Mutations in a minibinder against a Cyanidiaceae polyketide cyclase family protein

The target is a polyketide cyclase / dehydrase and lipid transport protein from Cyanidiaceae.

Target sequence: MPTATYSTLIHADFDDIWGMLLDKVQQPQKWMPGVERVELSEVGASNPSSNSEKWERCVWFQDGSLVRERITIDEANRAIVVEPLNDQRYTGYVSTVLLRCPVAGHALGAHVLVRTLDFRAKRRLTDEEIAQGEVMASKVKESILALKYEAESHEEGGG

Starting binder sequence: VEILGVFVLRYRRRTDDGEEEYVTVITIILYDDDDDDDDVIIPITIIFDSKGRVRVNYDKPIRRRRRR

All structures and binding effects here are computed rather than measured, and may be mistaken.

1. In silico, mutating the binder from I to V at position 28 and F to I at position 48 should raise affinity for the target. I28 rests against target V114, whereas the shorter valine only grazes it. At position 48, the phenyl ring on target S95 and V97 gives way to an isoleucine against target Y93, and binder T24 gains a hydrogen bond to target D118. The smaller side chains may let the binder's strands settle differently, but neither mutation can be credited alone. This mutant becomes the incumbent, the best design so far and the base for further mutation.

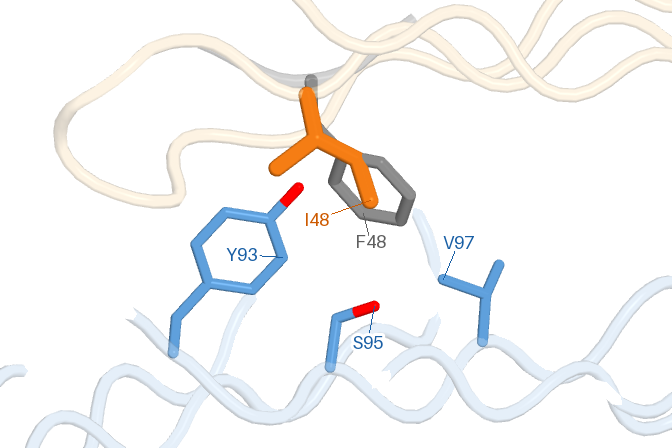
F to I at position 48 beside target Y93, S95 and V97, with the old side chain gray, the new one orange and the target's residues blue. In every panel, a dashed line is a polar contact in that particular model; the description keeps to bonds found in a majority of the models.

2. When V to L at position 1, I to T at 26, I to V at 42 and V to L at 56 are introduced into the incumbent, predicted binding is weakened. L1 keeps target A110 but loses V103. I26 lies against target V114 and T116, which threonine hardly reaches. Positions 42 and 56 keep their partners, so thinner nonpolar contact at 1 and 26 is a plausible cause.

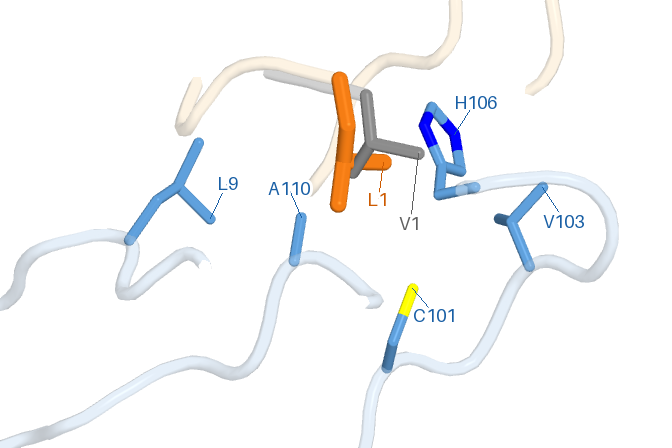
V to L at position 1, with target L9, V103, H106 and A110.

3. In silico, the affinity of the mutant with I to M at position 26, D to F at 32 and Y to M at 58 declines steeply relative to the incumbent. M26 only skims target V114 and T116, and F32 meets target V103 as the aspartate does. M58 stays on target P102 but has no hydroxyl to replace tyrosine's hydrogen bond to the backbone of target R100. Added hydrophobicity apparently cannot offset these losses.

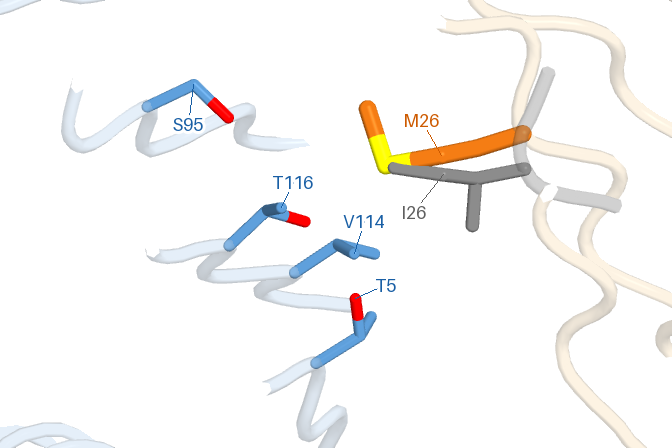
I to M at position 26, with target T5, S95, V114 and T116.

4. The sequence containing D to Y at position 49, V to S at 54 and V to I at 56 is predicted to bind far more loosely. Position 49 has no lasting target contact in either form. S54 trades valine's packing on target A79 for a hydrogen bond to target D74, and I56 adds target V97. These gains make the large decline hard to explain, although a new hydrogen bond may not repay the cost of stripping water from its partners.

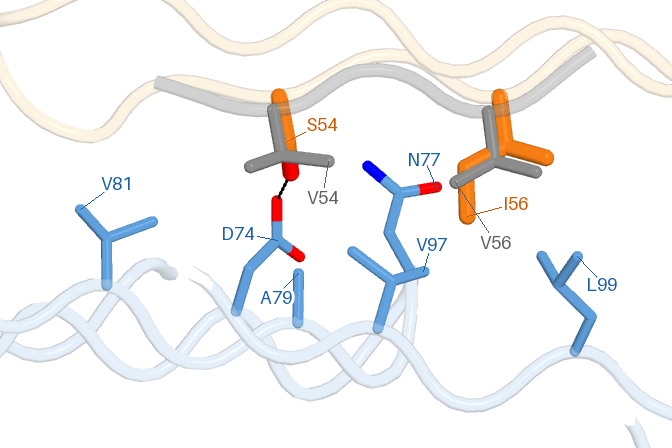
V to S at position 54 and V to I at 56, with target D74, N77, A79 and V97.

5. In silico, V to M at position 28, I to V at 42 and V to T at 54 should together lower affinity. Methionine reaches target V112 and V114 more fully than valine, and positions 42 and 54 keep their contacts. Elsewhere, binder V1 loses target V103 and binder V56 loses target N77. Those losses, or a hydroxyl placed beside the target's nonpolar A79, may outweigh the added packing.

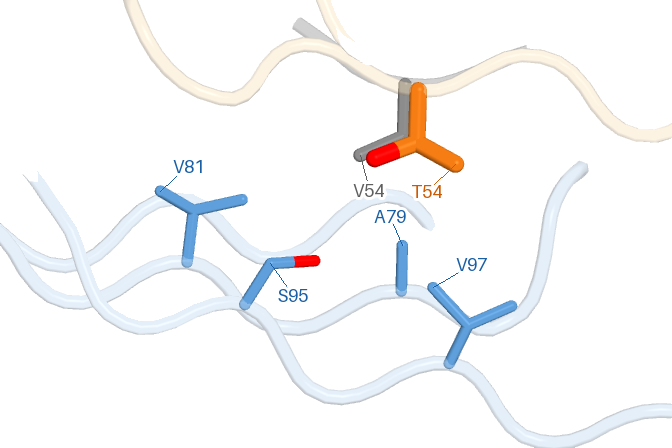
V to T at position 54, with target A79, V81, S95 and V97.

6. When I to Y at position 3, T to S at 24 and V to I at 56 enter the incumbent, modelled binding is weakened. I3 lies along target S7, T8 and L9; tyrosine gains a hydrogen bond to S7 but leaves T8. Positions 24 and 56 retain their partners, while binder Y58 loses its bond to the backbone of target R100. The mutations may thus disturb the fit at some distance.

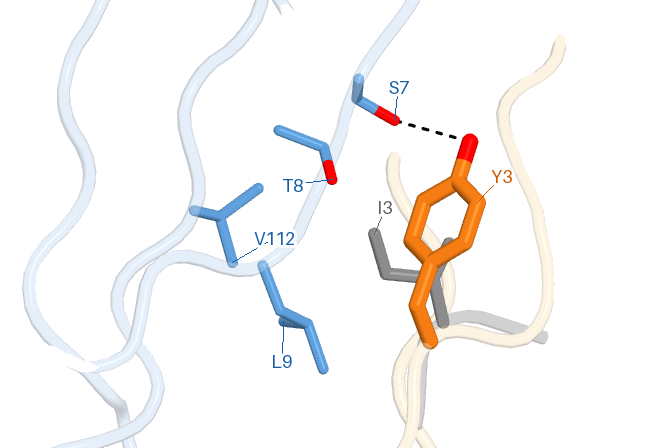
I to Y at position 3, with target S7, T8, L9 and V112.

7. With E to K at position 2, I to M at 26 and L to I at 30, computed affinity declines relative to the incumbent. Position 2 merely brushes target L9 with either charge. M26 again sits loosely over target V114 and T116, and I30 keeps target P102 but loses V112. Both replacements are nonpolar, which suggests that shape matters along the binder's second strand.

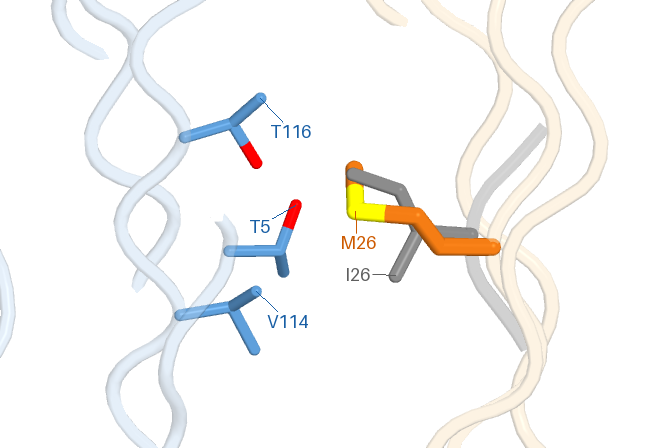
I to M at position 26, with target T5, V114 and T116.

8. The sequence containing E to K at position 2, V to I at 8, I to F at 46 and V to D at 54 is expected to bind much more loosely. It cannot be placed reliably on the target, so only the old contacts offer clues. In the incumbent, V8 meets target T5, I46 covers target V97, L99 and V114, and V54 rests on target A79. A ring at 46 could crowd the interface, and a carboxylate at 54 would be costly to bury.

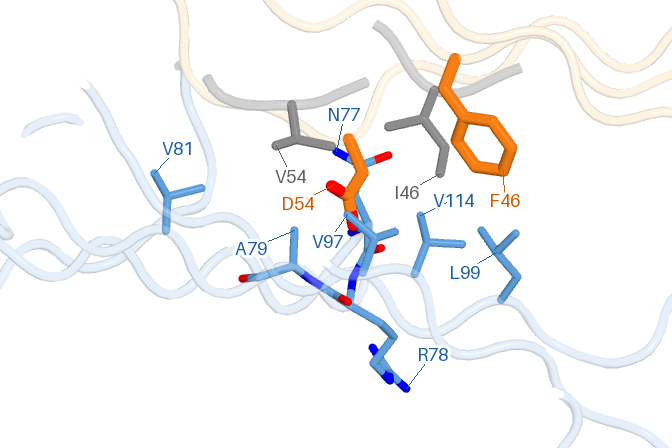
I to F at position 46 and V to D at 54, laid onto the earlier design's pose, with target A79, V97, L99 and V114.

9. In silico, I to K at position 42, I to Y at 46, V to N at 54 and Y to V at 58 should greatly lower affinity. Again no dependable binding arrangement emerges. The first three mutations put charged or polar groups where the incumbent meets nonpolar target residues, including P102, L99 and A79. The fourth removes the hydroxyl that bonds to the target's backbone. Any of them could contribute.

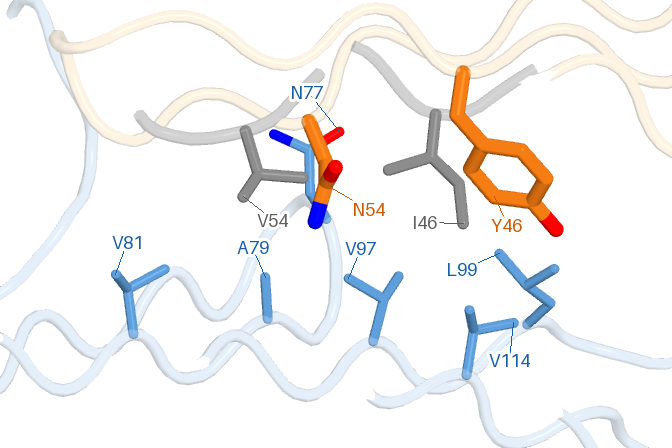
I to Y at position 46 and V to N at 54, laid onto the earlier design's pose, with target N77, A79, L99 and V114.

10. When R to L at position 10 and Y to R at 58 are introduced, predicted binding is severely weakened. Leucine still touches target D118 but cannot form arginine's salt bridge with it. R58 gives up both the packing on target P102 and the hydrogen bond to target R100, making only glancing contact nearby. Losing polar anchors on two different strands probably accounts for the decline.

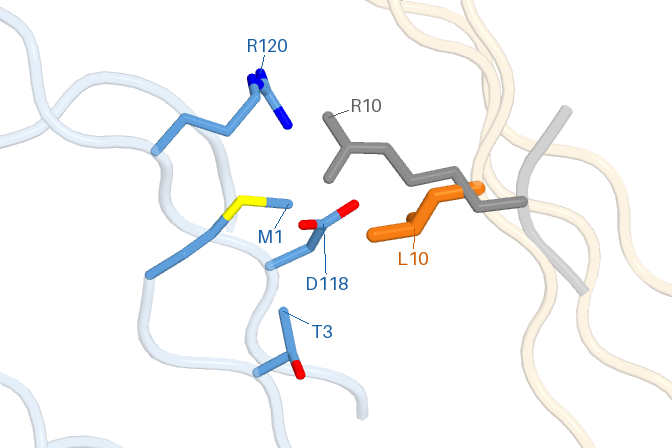
R to L at position 10, with target M1, T3, D118 and R120.

11. In silico, the mutant with V to N at position 6, T to I at 24 and V to T at both 54 and 56 falls far below the incumbent in affinity. N6 gains a hydrogen bond to target S7, but I24 forfeits threonine's bonds to target Y93 and D118. T54 keeps its contacts, and T56 loses target N77. The chemistry seems mismatched, with a hydrocarbon against the target's charged D118 and hydroxyls near its nonpolar A79 and L99.

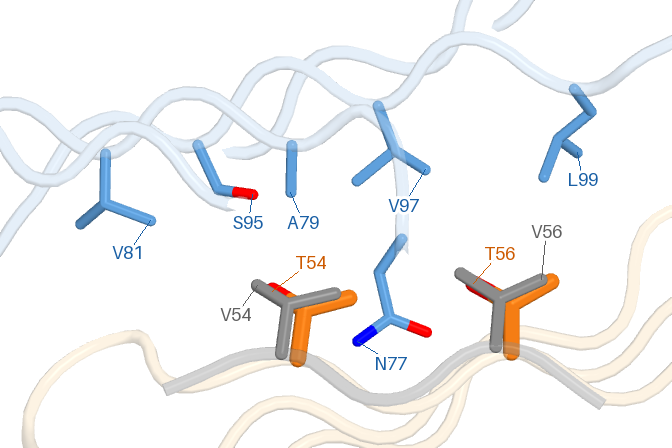
V to T at positions 54 and 56, with target N77, A79, V97 and L99.

12. The sequence containing I to L at position 42, I to R at 48 and Y to K at 58 is predicted to bind more tightly. The binder shifts on the target. L42 extends its contact from target P102 to L99 and V112. R48 leaves target Y93 and hydrogen bonds to target T91, though near the like charge of target R120. K58 replaces tyrosine's contacts with hydrogen bonds to the backbone of target N77 and L98, and lies against target V97 and L99. Lysine suits such a site, having a hydrocarbon stem and a donor at its tip. Binder I46 loses target V97, L99 and V114, while binder V1, V40 and I44 gain target L9, P102 and V97, respectively. The benefit cannot be divided among the three mutations, and all pass into the new incumbent.

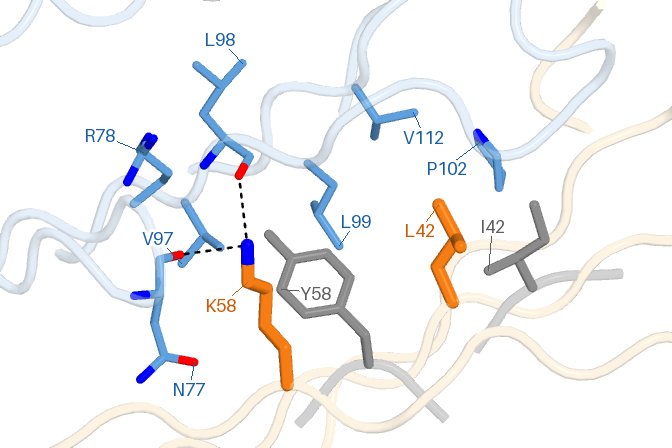
Y to K at position 58 and I to L at 42, with the old binder laid onto the new pose beside target N77, L98, L99, P102 and V112.

13. In silico, V to G at position 6, I to R at 26, D to S at 32 and L to V at 42 should sharply lower affinity. The mutant's placement is too uncertain to assign contacts. Arginine would bring a charge to where I26 meets target T5 and V114, and valine may not span target L99, P102 and V112 as L42 does. Glycine could also destabilize the binder's first strand.

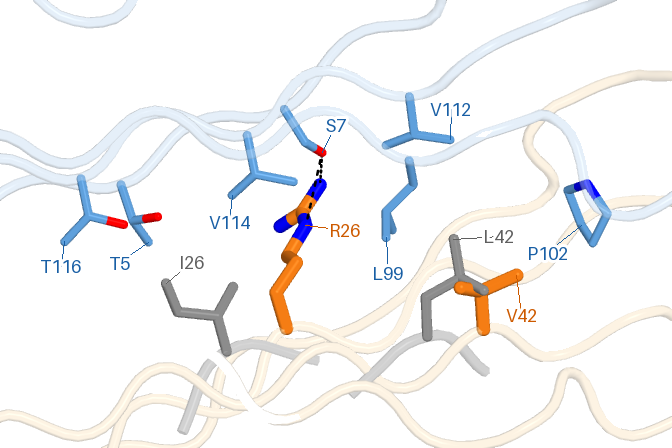
I to R at position 26 and L to V at 42, with target T5, L99, P102, V112 and V114.

14. When I to W at position 3 and V to E at 54 are introduced into the incumbent, modelled binding is greatly weakened. No trustworthy pose results. Since the shift, binder V54 sits against target V81, E83 and Y93, so a glutamate there would probably be repelled by E83. Tryptophan may also be too bulky for the place I3 occupies along target S7, T8 and L9.

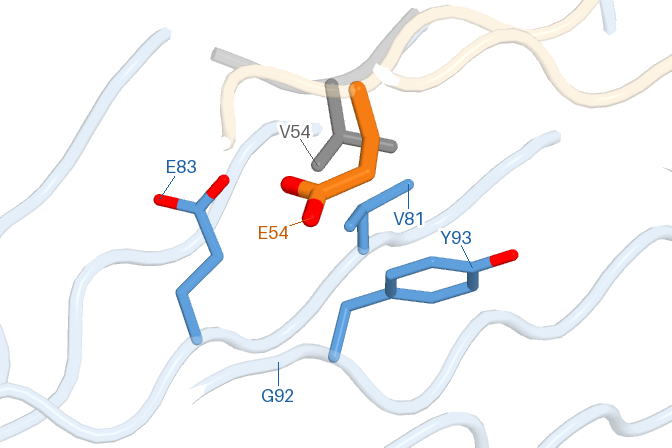
V to E at position 54, with target V81, E83, G92 and Y93.

15. With D to E at position 34 and L to K at 42, computed affinity drops far below the incumbent's, and the binder's position on the target is unresolved. D34 lies in a loop with no persistent target contact, whereas L42 sits among target L99, P102 and V112. A charge in that nonpolar patch is the likelier cause, although it is not tested alone.

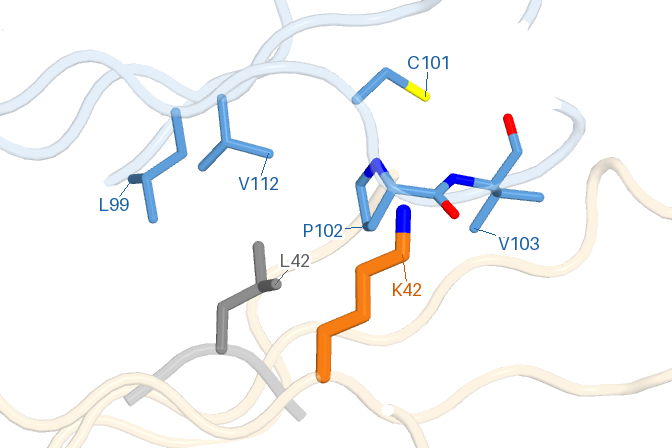
L to K at position 42, laid onto the earlier design's pose, with target L99, P102 and V112.

16. The sequence containing V to P at position 1, V to T at 6, V to I at 40 and R to V at 53 is expected to bind more tightly. P1 keeps target V103 and A110 and exchanges L9 for H106. T6 turns a faint contact with target S7 into a hydrogen bond, while retaining the branched shape that strands favor. I40 stays on target P102, and position 53 remains marginal, brushing target K54 instead of E83. Binder R48 is also no longer close to target R120. The new bond and the eased repulsion may both help, and this mutant becomes the incumbent.

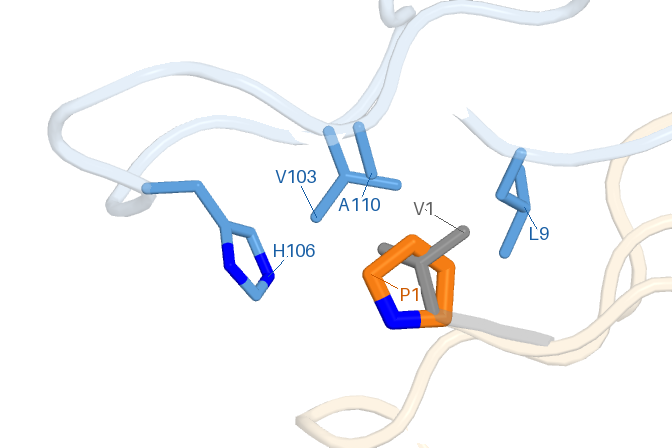
V to P at position 1, with target L9, V103, H106 and A110.

17. In silico, V to T at position 25, I to V at 26 and N to K at 57 should not appreciably alter affinity. Positions 25 and 57 have little or no target contact. V26 keeps target T5 but loses V114, while binder I46 gains target T116 and binder V54 loses target E83. These small changes appear to balance, and the incumbent is retained.

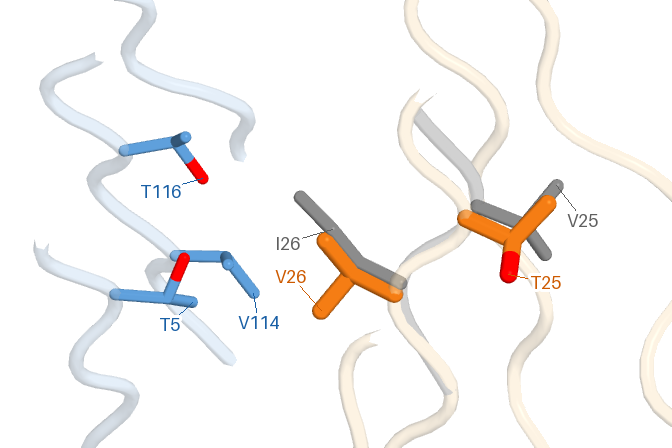
I to V at position 26 and V to T at 25, with target T5, V114 and T116.

18. When R to Y at position 10, L to T at 30, V to T at 54 and K to L at 58 are introduced, predicted binding is weakened. Y10 loses the salt bridge to target D118, and T30 scarcely reaches target P102 and V112. L58 still meets target N77 and L99 but cannot make lysine's bonds to the target's backbone. New hydrogen bonds from T54 to target E83 and from the backbone of binder G52 to target R70 seem insufficient compensation.

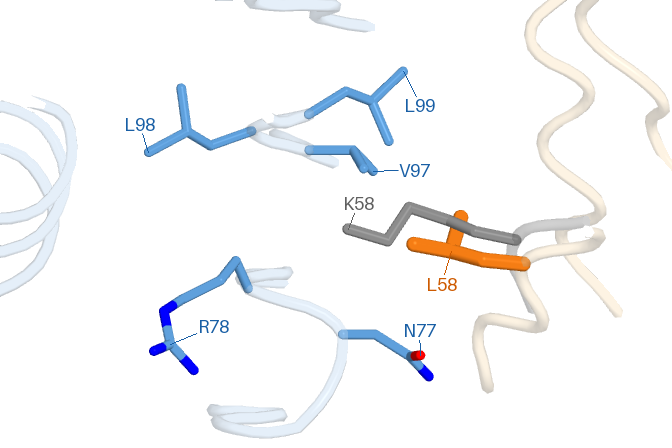
K to L at position 58, with target N77, V97, L98 and L99.

The best design overall is mutant 16, which also carries the mutations of mutants 1 and 12 and is predicted to bind far better than the starting binder.

Final sequence: PEILGTFVLRYRRRTDDGEEEYVTVITVILYDDDDDDDDIILPITIIRDSKGVVRVNKDKPIRRRRRR

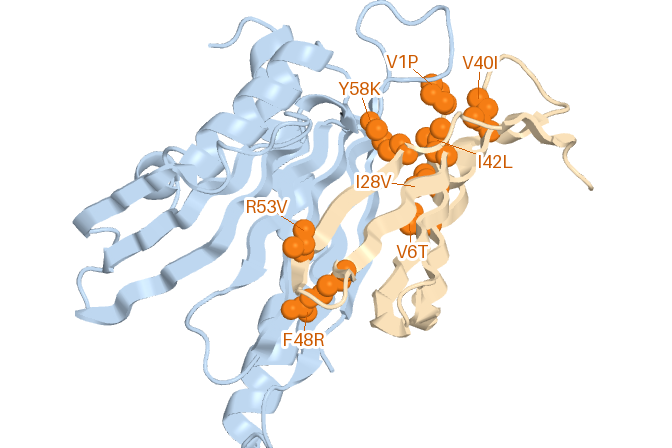
The whole final complex, with the target pale blue, the binder pale orange and the side chains that differ from the start as orange spheres.

The predictions favor a binder whose strands lay aliphatic side chains across the target's strands and the loop around its P102. Binder L30, I40, L42 and I44 together cover target V97, L99, P102, V112 and V114. Binder I3 follows target S7 to L9, binder P1 meets target V103, H106 and A110, and binder V54 rests against target V81 and Y93. Position 26 appears to accept isoleucine or valine.

Polar groups are favored where they have a specific partner: binder R10 with target D118, T24 with target Y93, T6 with target S7, R48 with target T91, and K58 with the backbone of target N77 and L98. An added hydrogen bond is no guarantee, however, since several mutants gain one and still lose predicted affinity.

The predictions disfavor lysine or valine at binder position 42, polar or acidic residues at 54, methionine, threonine or arginine at 26, large rings at 3, and loss of the polar bonds at 10, 24 or 58. Every mutant combines several mutations, so each of these preferences remains an inference.